Researcher: The target is a Cro/C1-type helix-turn-helix DNA-binding domain protein, with this sequence: MYHVDVNKLNGKIAERNTTKEALADAIGINRSTFYRRLKTSTLTIRDIHGICKELSLTANEAVEIFLAA

The starting design is an antibody Fv, with its heavy chain (HC) and light chain (LC) each numbered sequentially: VH: EVQLVESGGGLVQPGGSLRLSCVASGLTSDRIRSSWVRQAPGKGLEWVSAIISYLGYIYYSDSVKGRFTISRDSSMNTLYLQMDSLRVEDTAVYFCARRIVRPASNPPGPSDDSDYWGQGTLVTVSS VL: QSVVTQPPSVSAAPGQKVTISCSGGSFDDKYVGVSWYQQLPGTAPKLLIYDNNKRASGIPDRFSGSKSGTSATLDITGLQTGDEADYYCGTPNEDDSGEVFGGGTKLTVL

Here is the predicted structure of the unmutated complex.
Amino acid sequence: MYHVDVNKLNGKIAERNTTKEALADAIGINRSTFYRRLKTSTLTIRDIHGICKELSLTANEAVEIFLAA
Amino acid sequence: EVQLVESGGGLVQPGGSLRLSCVASGLTSDRIRSSWVRQAPGKGLEWVSAIISYLGYIYYSDSVKGRFTISRDSSMNTLYLQMDSLRVEDTAVYFCARRIVRPASNPPGPSDDSDYWGQGTLVTVSS
Amino acid sequence: QSVVTQPPSVSAAPGQKVTISCSGGSFDDKYVGVSWYQQLPGTAPKLLIYDNNKRASGIPDRFSGSKSGTSATLDITGLQTGDEADYYCGTPNEDDSGEVFGGGTKLTVL
């Protein structure tokens, strides 16, 4: 069973000197929808691709964040 | 100075087609969120469609889904709206709106989310 | 989606203050930002306020916005005859990149 590791995601957001709100705006997701999808682990493939691009995540980082066991 | 000019409106019968264009000048970024918004005569604003050019994401309102197609040229200066299977309810002035979007990695600042609008082009669908 | 409601009209004298209201069920969510637009007769809309209370570039501080509960307001002070326009509030759609607009409020300056 996979889930989003929100703590690691928050760590990368902070490392990039940004916020979840700015990230949501940049990838074109309604902010409330973004928070709900994070909480319920229902991010779409589009969401994940946009997050990876905007935060410049490596493949290993993306696996650790979005495919956490 | 950013300027947006819409064109392609006109009179068309129900079931017909029109292609709207929006030509931009003075844009300083290719990170653009582009939208079509319409206003029926004497009515309010209604969002129609959007494209996030730097991600390639396209969205439609339920009222036009399956009938309208938003697109852009490779230069990003021209936005299109292909309107098929037009109905009387589609009669409106169609506005092009564009917003330059900063990368998430830049610190938040006084956001002037530069929101540019054209003057609109009239589409009349009448039998 | 959500219904966003505005009164159809308001009026006030030059130099006075006017408040234009906007209500929506989603406004109670702290992450929902309300925008305000001015549409002068025969022209395109112009962004005045975004994120509830932030003025767009070049907008004078006599325009201000706020949101509380399910209600948002646009306050205009020092009314001028050039402020006669239609005013729209807007809020993001839940599942896409779109916007839900209120029905608009016609401001008359008498």

How does it sit on the target?

Modeller: The structures and effects I describe are all computed, not measured. In CDR-H2, HC Ile52, Tyr54, Leu55 and Tyr57 pack against the target's Gly28, Ala26, Ile27 and Arg46, respectively. HC Arg31 forms a salt bridge with target Glu54, and HC Ala104 rests on target Leu23.

The light chain covers the target's stretch from Asn30 to Tyr35. LC Tyr31 lies against target Arg31, Ser32 and Tyr35, LC Asp29 hydrogen-bonds to target Ser32, and LC Asp51 pairs with target Arg31. CDR-L3 makes backbone hydrogen bonds to target Asn30 and Thr33.

Researcher: What does LC D95K do?

Modeller: Predicted affinity rises. In CDR-L3, LC Asp95 only grazes target Thr33, and the lysine finds no steady partner, so the local contacts do not explain the gain. Farther away, HC Tyr54 leaves target Ala26 and trades its backbone bond to target Lys53 for packing on that residue and a hydrogen bond to target Glu54. HC Tyr57 gains a bond to the backbone of target Asp47. This mutant becomes the parent sequence, the basis for comparison until another improves on it.

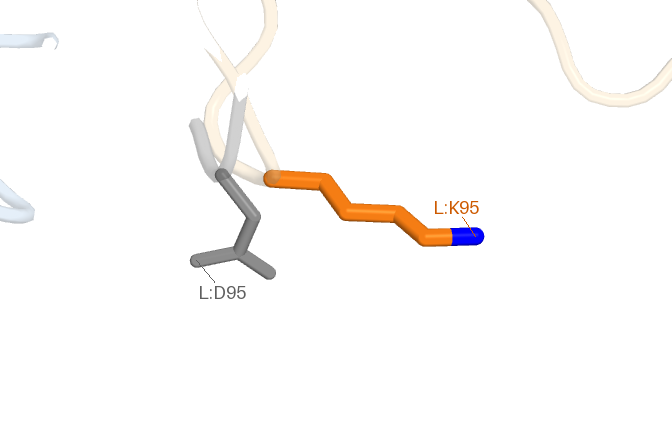
LC D95K, with the old binder laid onto the new pose, the old side chain gray and the new one orange; target residues, blue in these close-ups, are too distant to be drawn here. Dashes in these pictures mark polar contacts in a single prediction; the description keeps to bonds found in a majority of the models.

Researcher: And HC L55Q + HC Y57K, both in CDR-H2?

Modeller: The predicted effect is strongly negative. In the parent sequence, HC Leu55 packs against target Ile27, Arg46 and Gly50, while HC Tyr57 lies on target Ile27 and Arg46 and hydrogen-bonds to target Asp47. The mutant cannot be placed on the target with confidence. Two flexible polar side chains probably cover this patch poorly, though I cannot divide the blame between them.

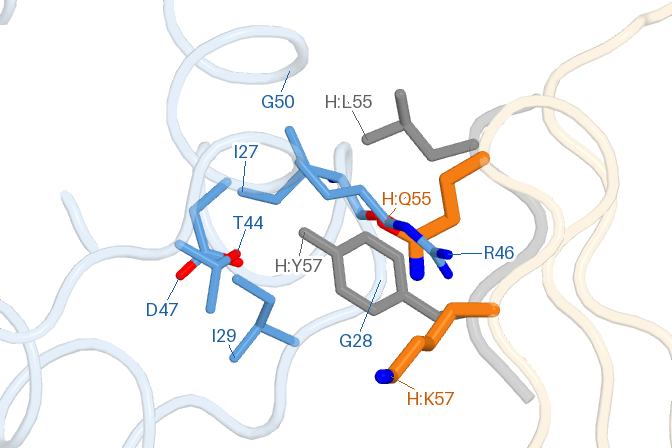
HC L55Q + HC Y57K laid onto the parent's pose, near target Ile27, Gly28, Ile29, Thr44, Arg46, Asp47 and Gly50.

Researcher: How about HC G56I + HC S105N?

Modeller: That mutant is predicted to bind more weakly. The backbone of HC Gly56 hydrogen-bonds to target Arg46, whereas isoleucine there keeps no steady contact. In CDR-H3, HC Ser105 bonds to the backbone of target Glu54, but asparagine only brushes target Arg16 and Thr18. Both positions may suit small residues, and either change could be responsible.

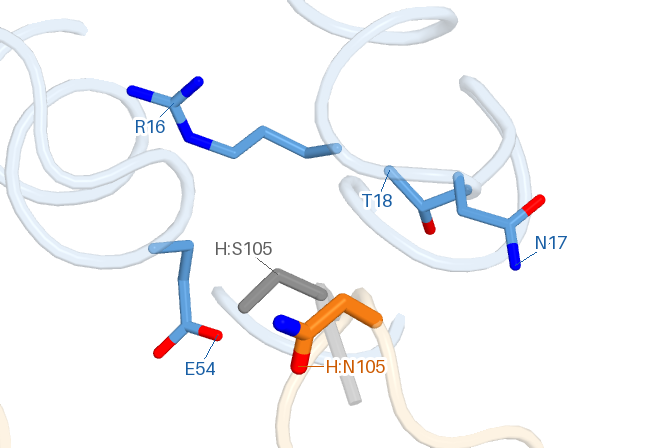
HC S105N with target Arg16, Asn17, Thr18 and Glu54.

Researcher: What happens with HC I52T + HC Y57L?

Modeller: Predicted affinity falls sharply, and no reliable pose emerges. In the parent sequence, HC Ile52 packs on target Gly28, where the absence of a side chain allows a close approach. Threonine offers less nonpolar surface there, and leucine lacks the ring and hydroxyl of HC Tyr57. Either loss might unsettle CDR-H2.

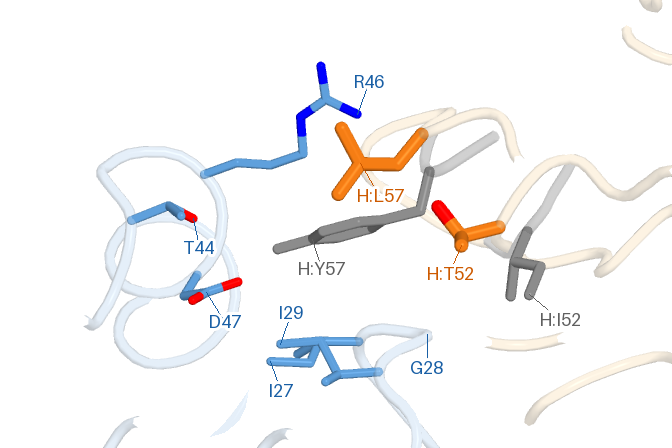
HC I52T + HC Y57L laid onto the parent's pose, near target Ile27, Gly28, Ile29, Thr44, Arg46 and Asp47.

Researcher: What about LC P92L, in CDR-L3?

Modeller: It is predicted to be deleterious. Proline and leucine both make only glancing contact with target Asn30. Elsewhere, LC Glu94 gains a backbone bond to target Thr33, while HC Ser105 loses its bond to target Glu54. That exchange is no clear explanation, but proline's rigidity may help shape the loop.

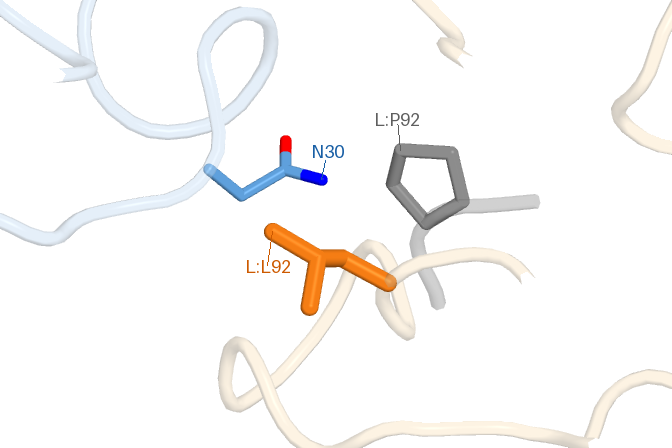
LC P92L beside target Asn30.

Researcher: How does HC Y57E + HC R102L fare?

Modeller: Predicted affinity is much lower, and the placement becomes uncertain. HC Arg102, in CDR-H3, hardly reaches target Ala26 in the parent sequence, whereas HC Tyr57 both packs and hydrogen-bonds. Glutamate removes the ring and would put a negative charge near target Asp47. I suspect that change more, although the pair does not isolate it.

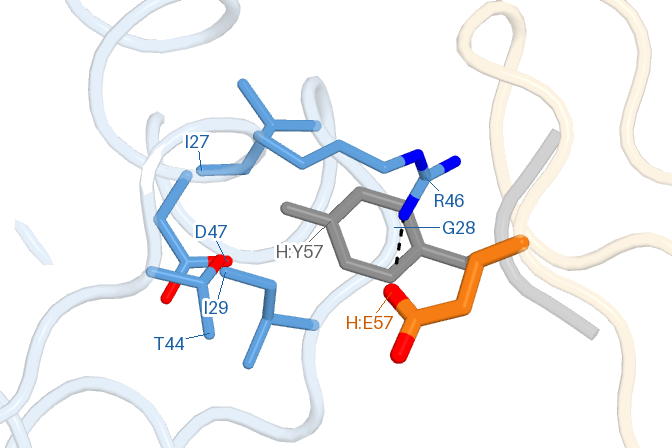
HC Y57E with target Ile27, Gly28, Ile29, Thr44, Arg46 and Asp47.

Researcher: And HC Y54E + LC N93S?

Modeller: This mutant is predicted to bind far more weakly, with no dependable pose. HC Tyr54 packs on target Lys53 and hydrogen-bonds to target Glu54, so a glutamate in its place could face a like charge. LC Asn93 bonds to target Asn30 through its backbone, which serine could do in principle, though it might reshape the loop. Their separate effects are unknown.

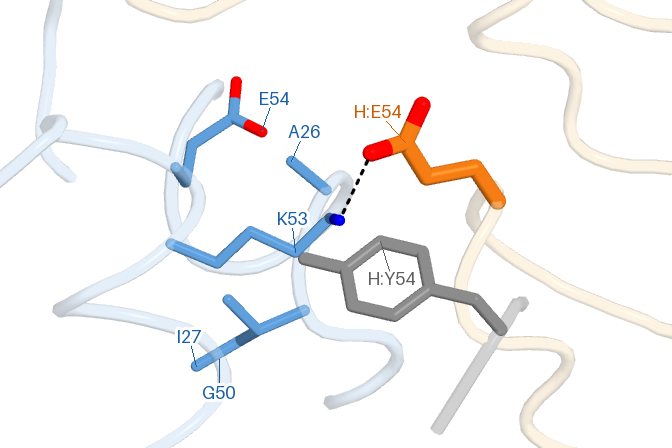
HC Y54E with target Ala26, Ile27, Gly50, Lys53 and Glu54.

Researcher: What does LC D96S do?

Modeller: The predicted effect is negative. LC Asp96 sits at the edge of target Asn30, and serine makes no lasting contact. Meanwhile HC Tyr54 and Tyr57 give up the contacts they gained with LC D95K and return to roughly their starting arrangement. The influence of this CDR-L3 position may therefore be indirect.

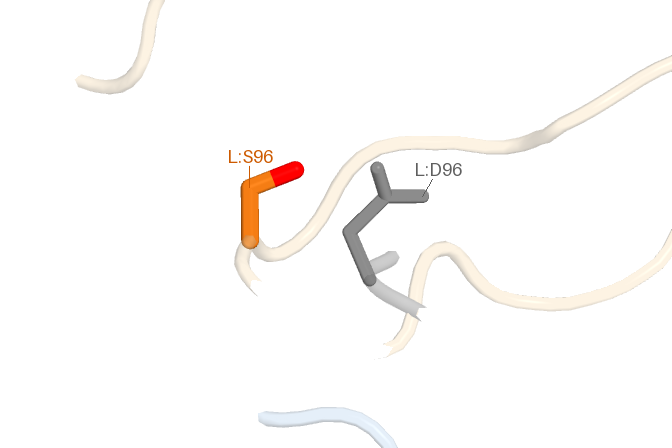
LC D96S, with no target residue close enough to be drawn.

Researcher: And its neighbour, with LC S97T?

Modeller: That change is predicted to be neutral. LC Ser97 hydrogen-bonds to the backbone of target Gly28 and Asn30, while threonine, with its extra methyl group, packs against target Ile29 and Asn30 instead. The packing seems to make up for the bonds. The parent sequence keeps serine.

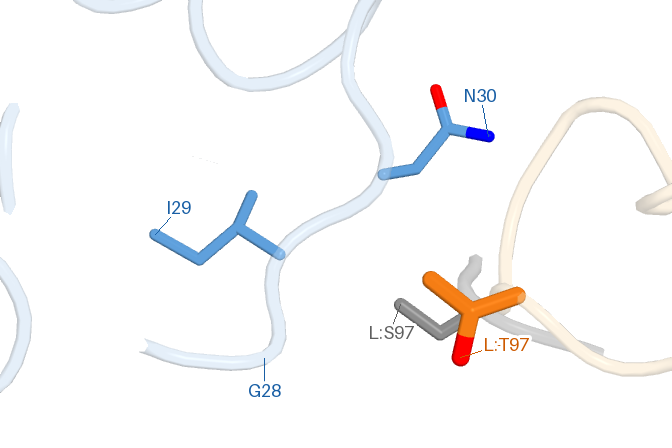
LC S97T with target Gly28, Ile29 and Asn30.

Researcher: What about LC D29Y + LC Y31F, in CDR-L1?

Modeller: Predicted affinity drops steeply, and the mutant has no trustworthy pose. In the parent sequence, LC Asp29 hydrogen-bonds to target Ser32, and LC Tyr31 packs on target Glu21 and Tyr35. One change swaps a small hydrogen-bond acceptor for a bulky ring, and the other removes a hydroxyl. Crowding or lost polarity could matter, but neither change is seen alone.

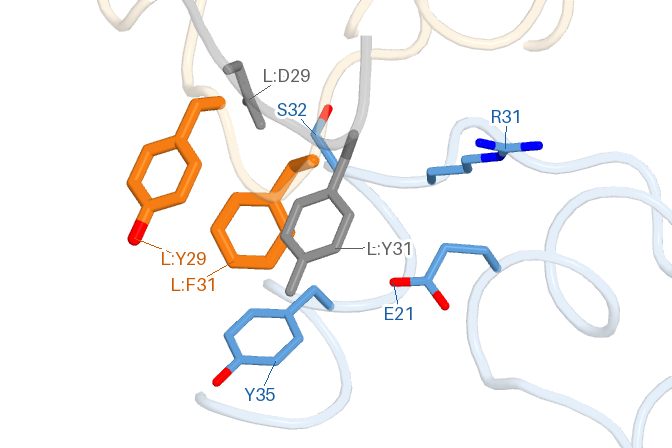
LC D29Y + LC Y31F with target Glu21, Arg31, Ser32 and Tyr35.

Researcher: How does HC I58T + LC E94D turn out?

Modeller: It is predicted to bind much more tightly. HC Ile58 has no steady target contact, but with threonine the backbone there hydrogen-bonds to target Arg46. LC position 94 stays peripheral, with glutamate skimming target Asn30 and Thr33 and aspartate skimming target Thr33 and Arg36.

Elsewhere, HC Arg33 and Tyr54 gain bonds to the backbone of target Gly28 and Ala26, respectively. HC Leu55 takes over from HC Tyr54 in packing on target Lys53, and HC Tyr57 lets go of target Asp47. CDR-H2 appears to settle differently, though neither change can take sole credit. Both enter the parent sequence.

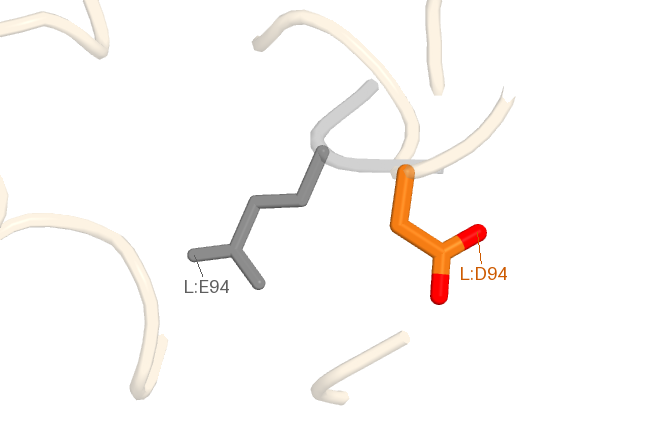
LC E94D, with no target residue near enough to be drawn.

Researcher: What does HC V101A do in CDR-H3?

Modeller: Predicted affinity is essentially unchanged. HC Val101 packs on target Ala26, while the shorter alanine just touches target Asp25. HC Tyr54 loses two hydrogen bonds, but HC Tyr57, Tyr59 and Ala104 gain packing on target Ile27, Arg46 and Thr18, respectively, which may compensate. Valine stays.

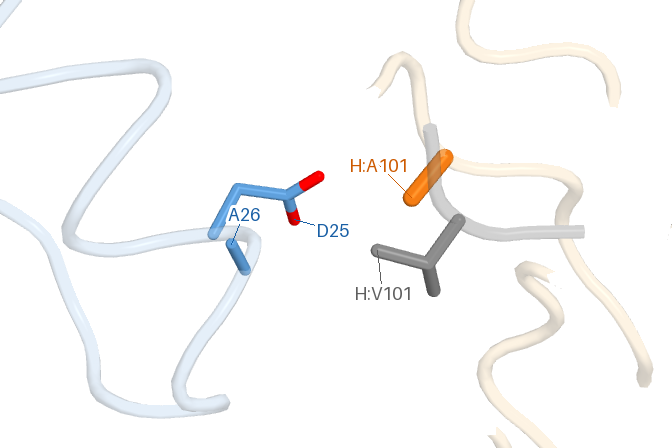
HC V101A with target Asp25 and Ala26.

Researcher: And LC D51Q + LC D96P?

Modeller: The pair is predicted to be highly deleterious. In CDR-L2, LC Asp51 forms a salt bridge with target Arg31, whereas glutamine only packs against it. In the current parent sequence, LC Asp96 also has a salt bridge, with target Arg37. Proline loses that, although it still bonds to target Asn30 through its backbone and packs on target Ile29. Three heavy-chain contacts disappear too. Removing two acids that face arginines is a plausible cause, but their shares are unknown.

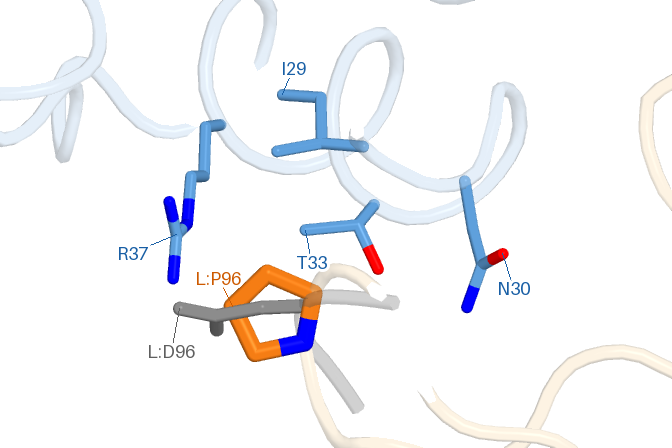
LC D96P with target Ile29, Asn30, Thr33 and Arg37.

Researcher: What happens with HC Y57R?

Modeller: Predicted affinity is far lower, and the mutant cannot be positioned reliably. In the parent sequence, HC Tyr57 packs on target Arg46 and Gly50 and hydrogen-bonds to the backbone of both. Here the change stands alone, so the loss belongs to this position. Mutants carrying lysine, leucine or glutamate here also lose the pose, which suggests that the site needs a flat ring with a hydrogen-bonding tip, something neither charge nor aliphatic bulk supplies.

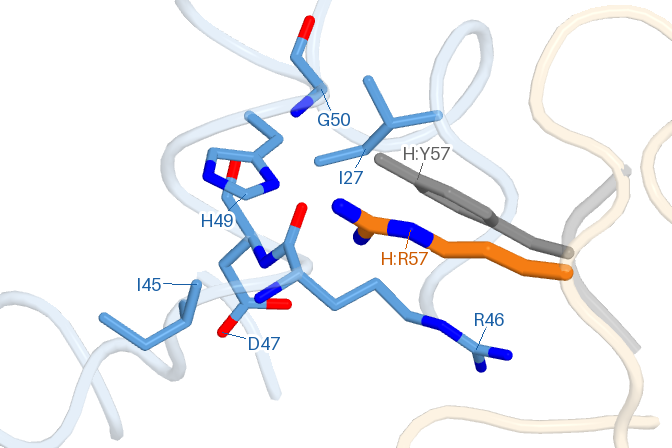
HC Y57R laid onto the parent's pose, near target Ile27, Ile45, Arg46, Asp47, His49 and Gly50.

Researcher: What about HC D115L + LC D94E?

Modeller: The predicted effect is positive. Neither aspartate nor leucine at HC position 115, in CDR-H3, makes steady contact with the target. LC position 94 returns to glutamate, and its light touch on target Thr33 and Arg36 gives way to a backbone hydrogen bond to target Arg36. HC Arg99 gains a salt bridge with target Asp25, and HC Tyr57 and Tyr59 add packing on target Ile27 and Arg46, respectively. HC Tyr54 loses its bond to target Glu54, and LC Asn93 loses one to target Asn30. Removing HC Asp115 might free HC Arg99 to reach the target, but the two changes are not separated. Both are carried forward.

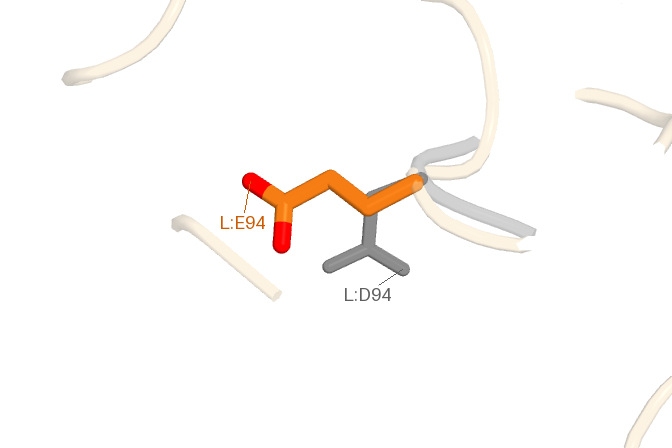
LC D94E, with no target residue close enough to be shown.

Researcher: Which design is best overall?

Modeller: The one carrying HC I58T + HC D115L + LC D95K. Its interface is modelled with confidence, and its predicted affinity is much higher than at the start. Its sequence is: VH: EVQLVESGGGLVQPGGSLRLSCVASGLTSDRIRSSWVRQAPGKGLEWVSAIISYLGYTYYSDSVKGRFTISRDSSMNTLYLQMDSLRVEDTAVYFCARRIVRPASNPPGPSDDSLYWGQGTLVTVSS VL: QSVVTQPPSVSAAPGQKVTISCSGGSFDDKYVGVSWYQQLPGTAPKLLIYDNNKRASGIPDRFSGSKSGTSATLDITGLQTGDEADYYCGTPNEKDSGEVFGGGTKLTVL

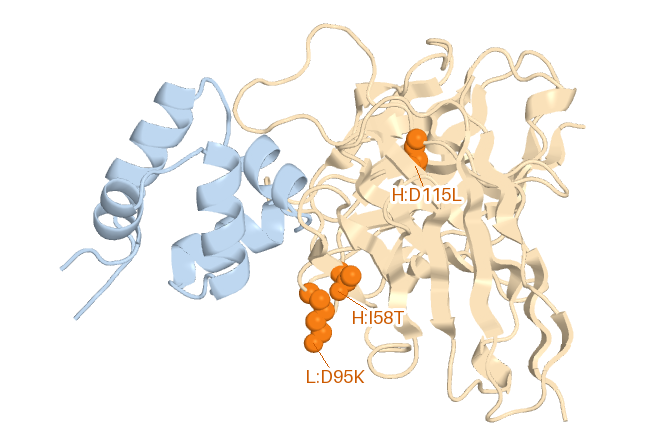
The whole final complex, with the target pale blue, the binder pale orange and the side chains that differ from the start as orange spheres.

Researcher: So what does this target want from a binder?

Modeller: The predictions favor aromatic and nonpolar cover over target Ile27, Gly28, Arg46 and Gly50. The clearest requirement is tyrosine at HC position 57, flanked by HC Ile52, Leu55 and Tyr59, with the backbone of HC Thr58 bonding to target Arg46. Around that patch they favor complementary charges: HC Arg31 for target Glu54, HC Arg99 for target Asp25, and LC Asp51 for target Arg31. On the light chain, they favor Tyr31 against target Ser32 and Tyr35, and a CDR-L3 whose backbone can bond to target Asn30, Thr33 and Arg36, keeping LC Pro92 and Asp96.

HC position 101 tolerates alanine and LC position 97 tolerates threonine. The three retained changes act, if at all, through backbone contacts or at a distance, so positions at the rim deserve attention. Above all, the predictions argue against charged or aliphatic replacements for HC Tyr57. On the weaker evidence of paired changes, they also discourage making HC Ile52 or Leu55 polar, placing an acid at HC position 54, enlarging HC Gly56, HC Ser105 or LC Asp29, and removing acids that face the target's arginines.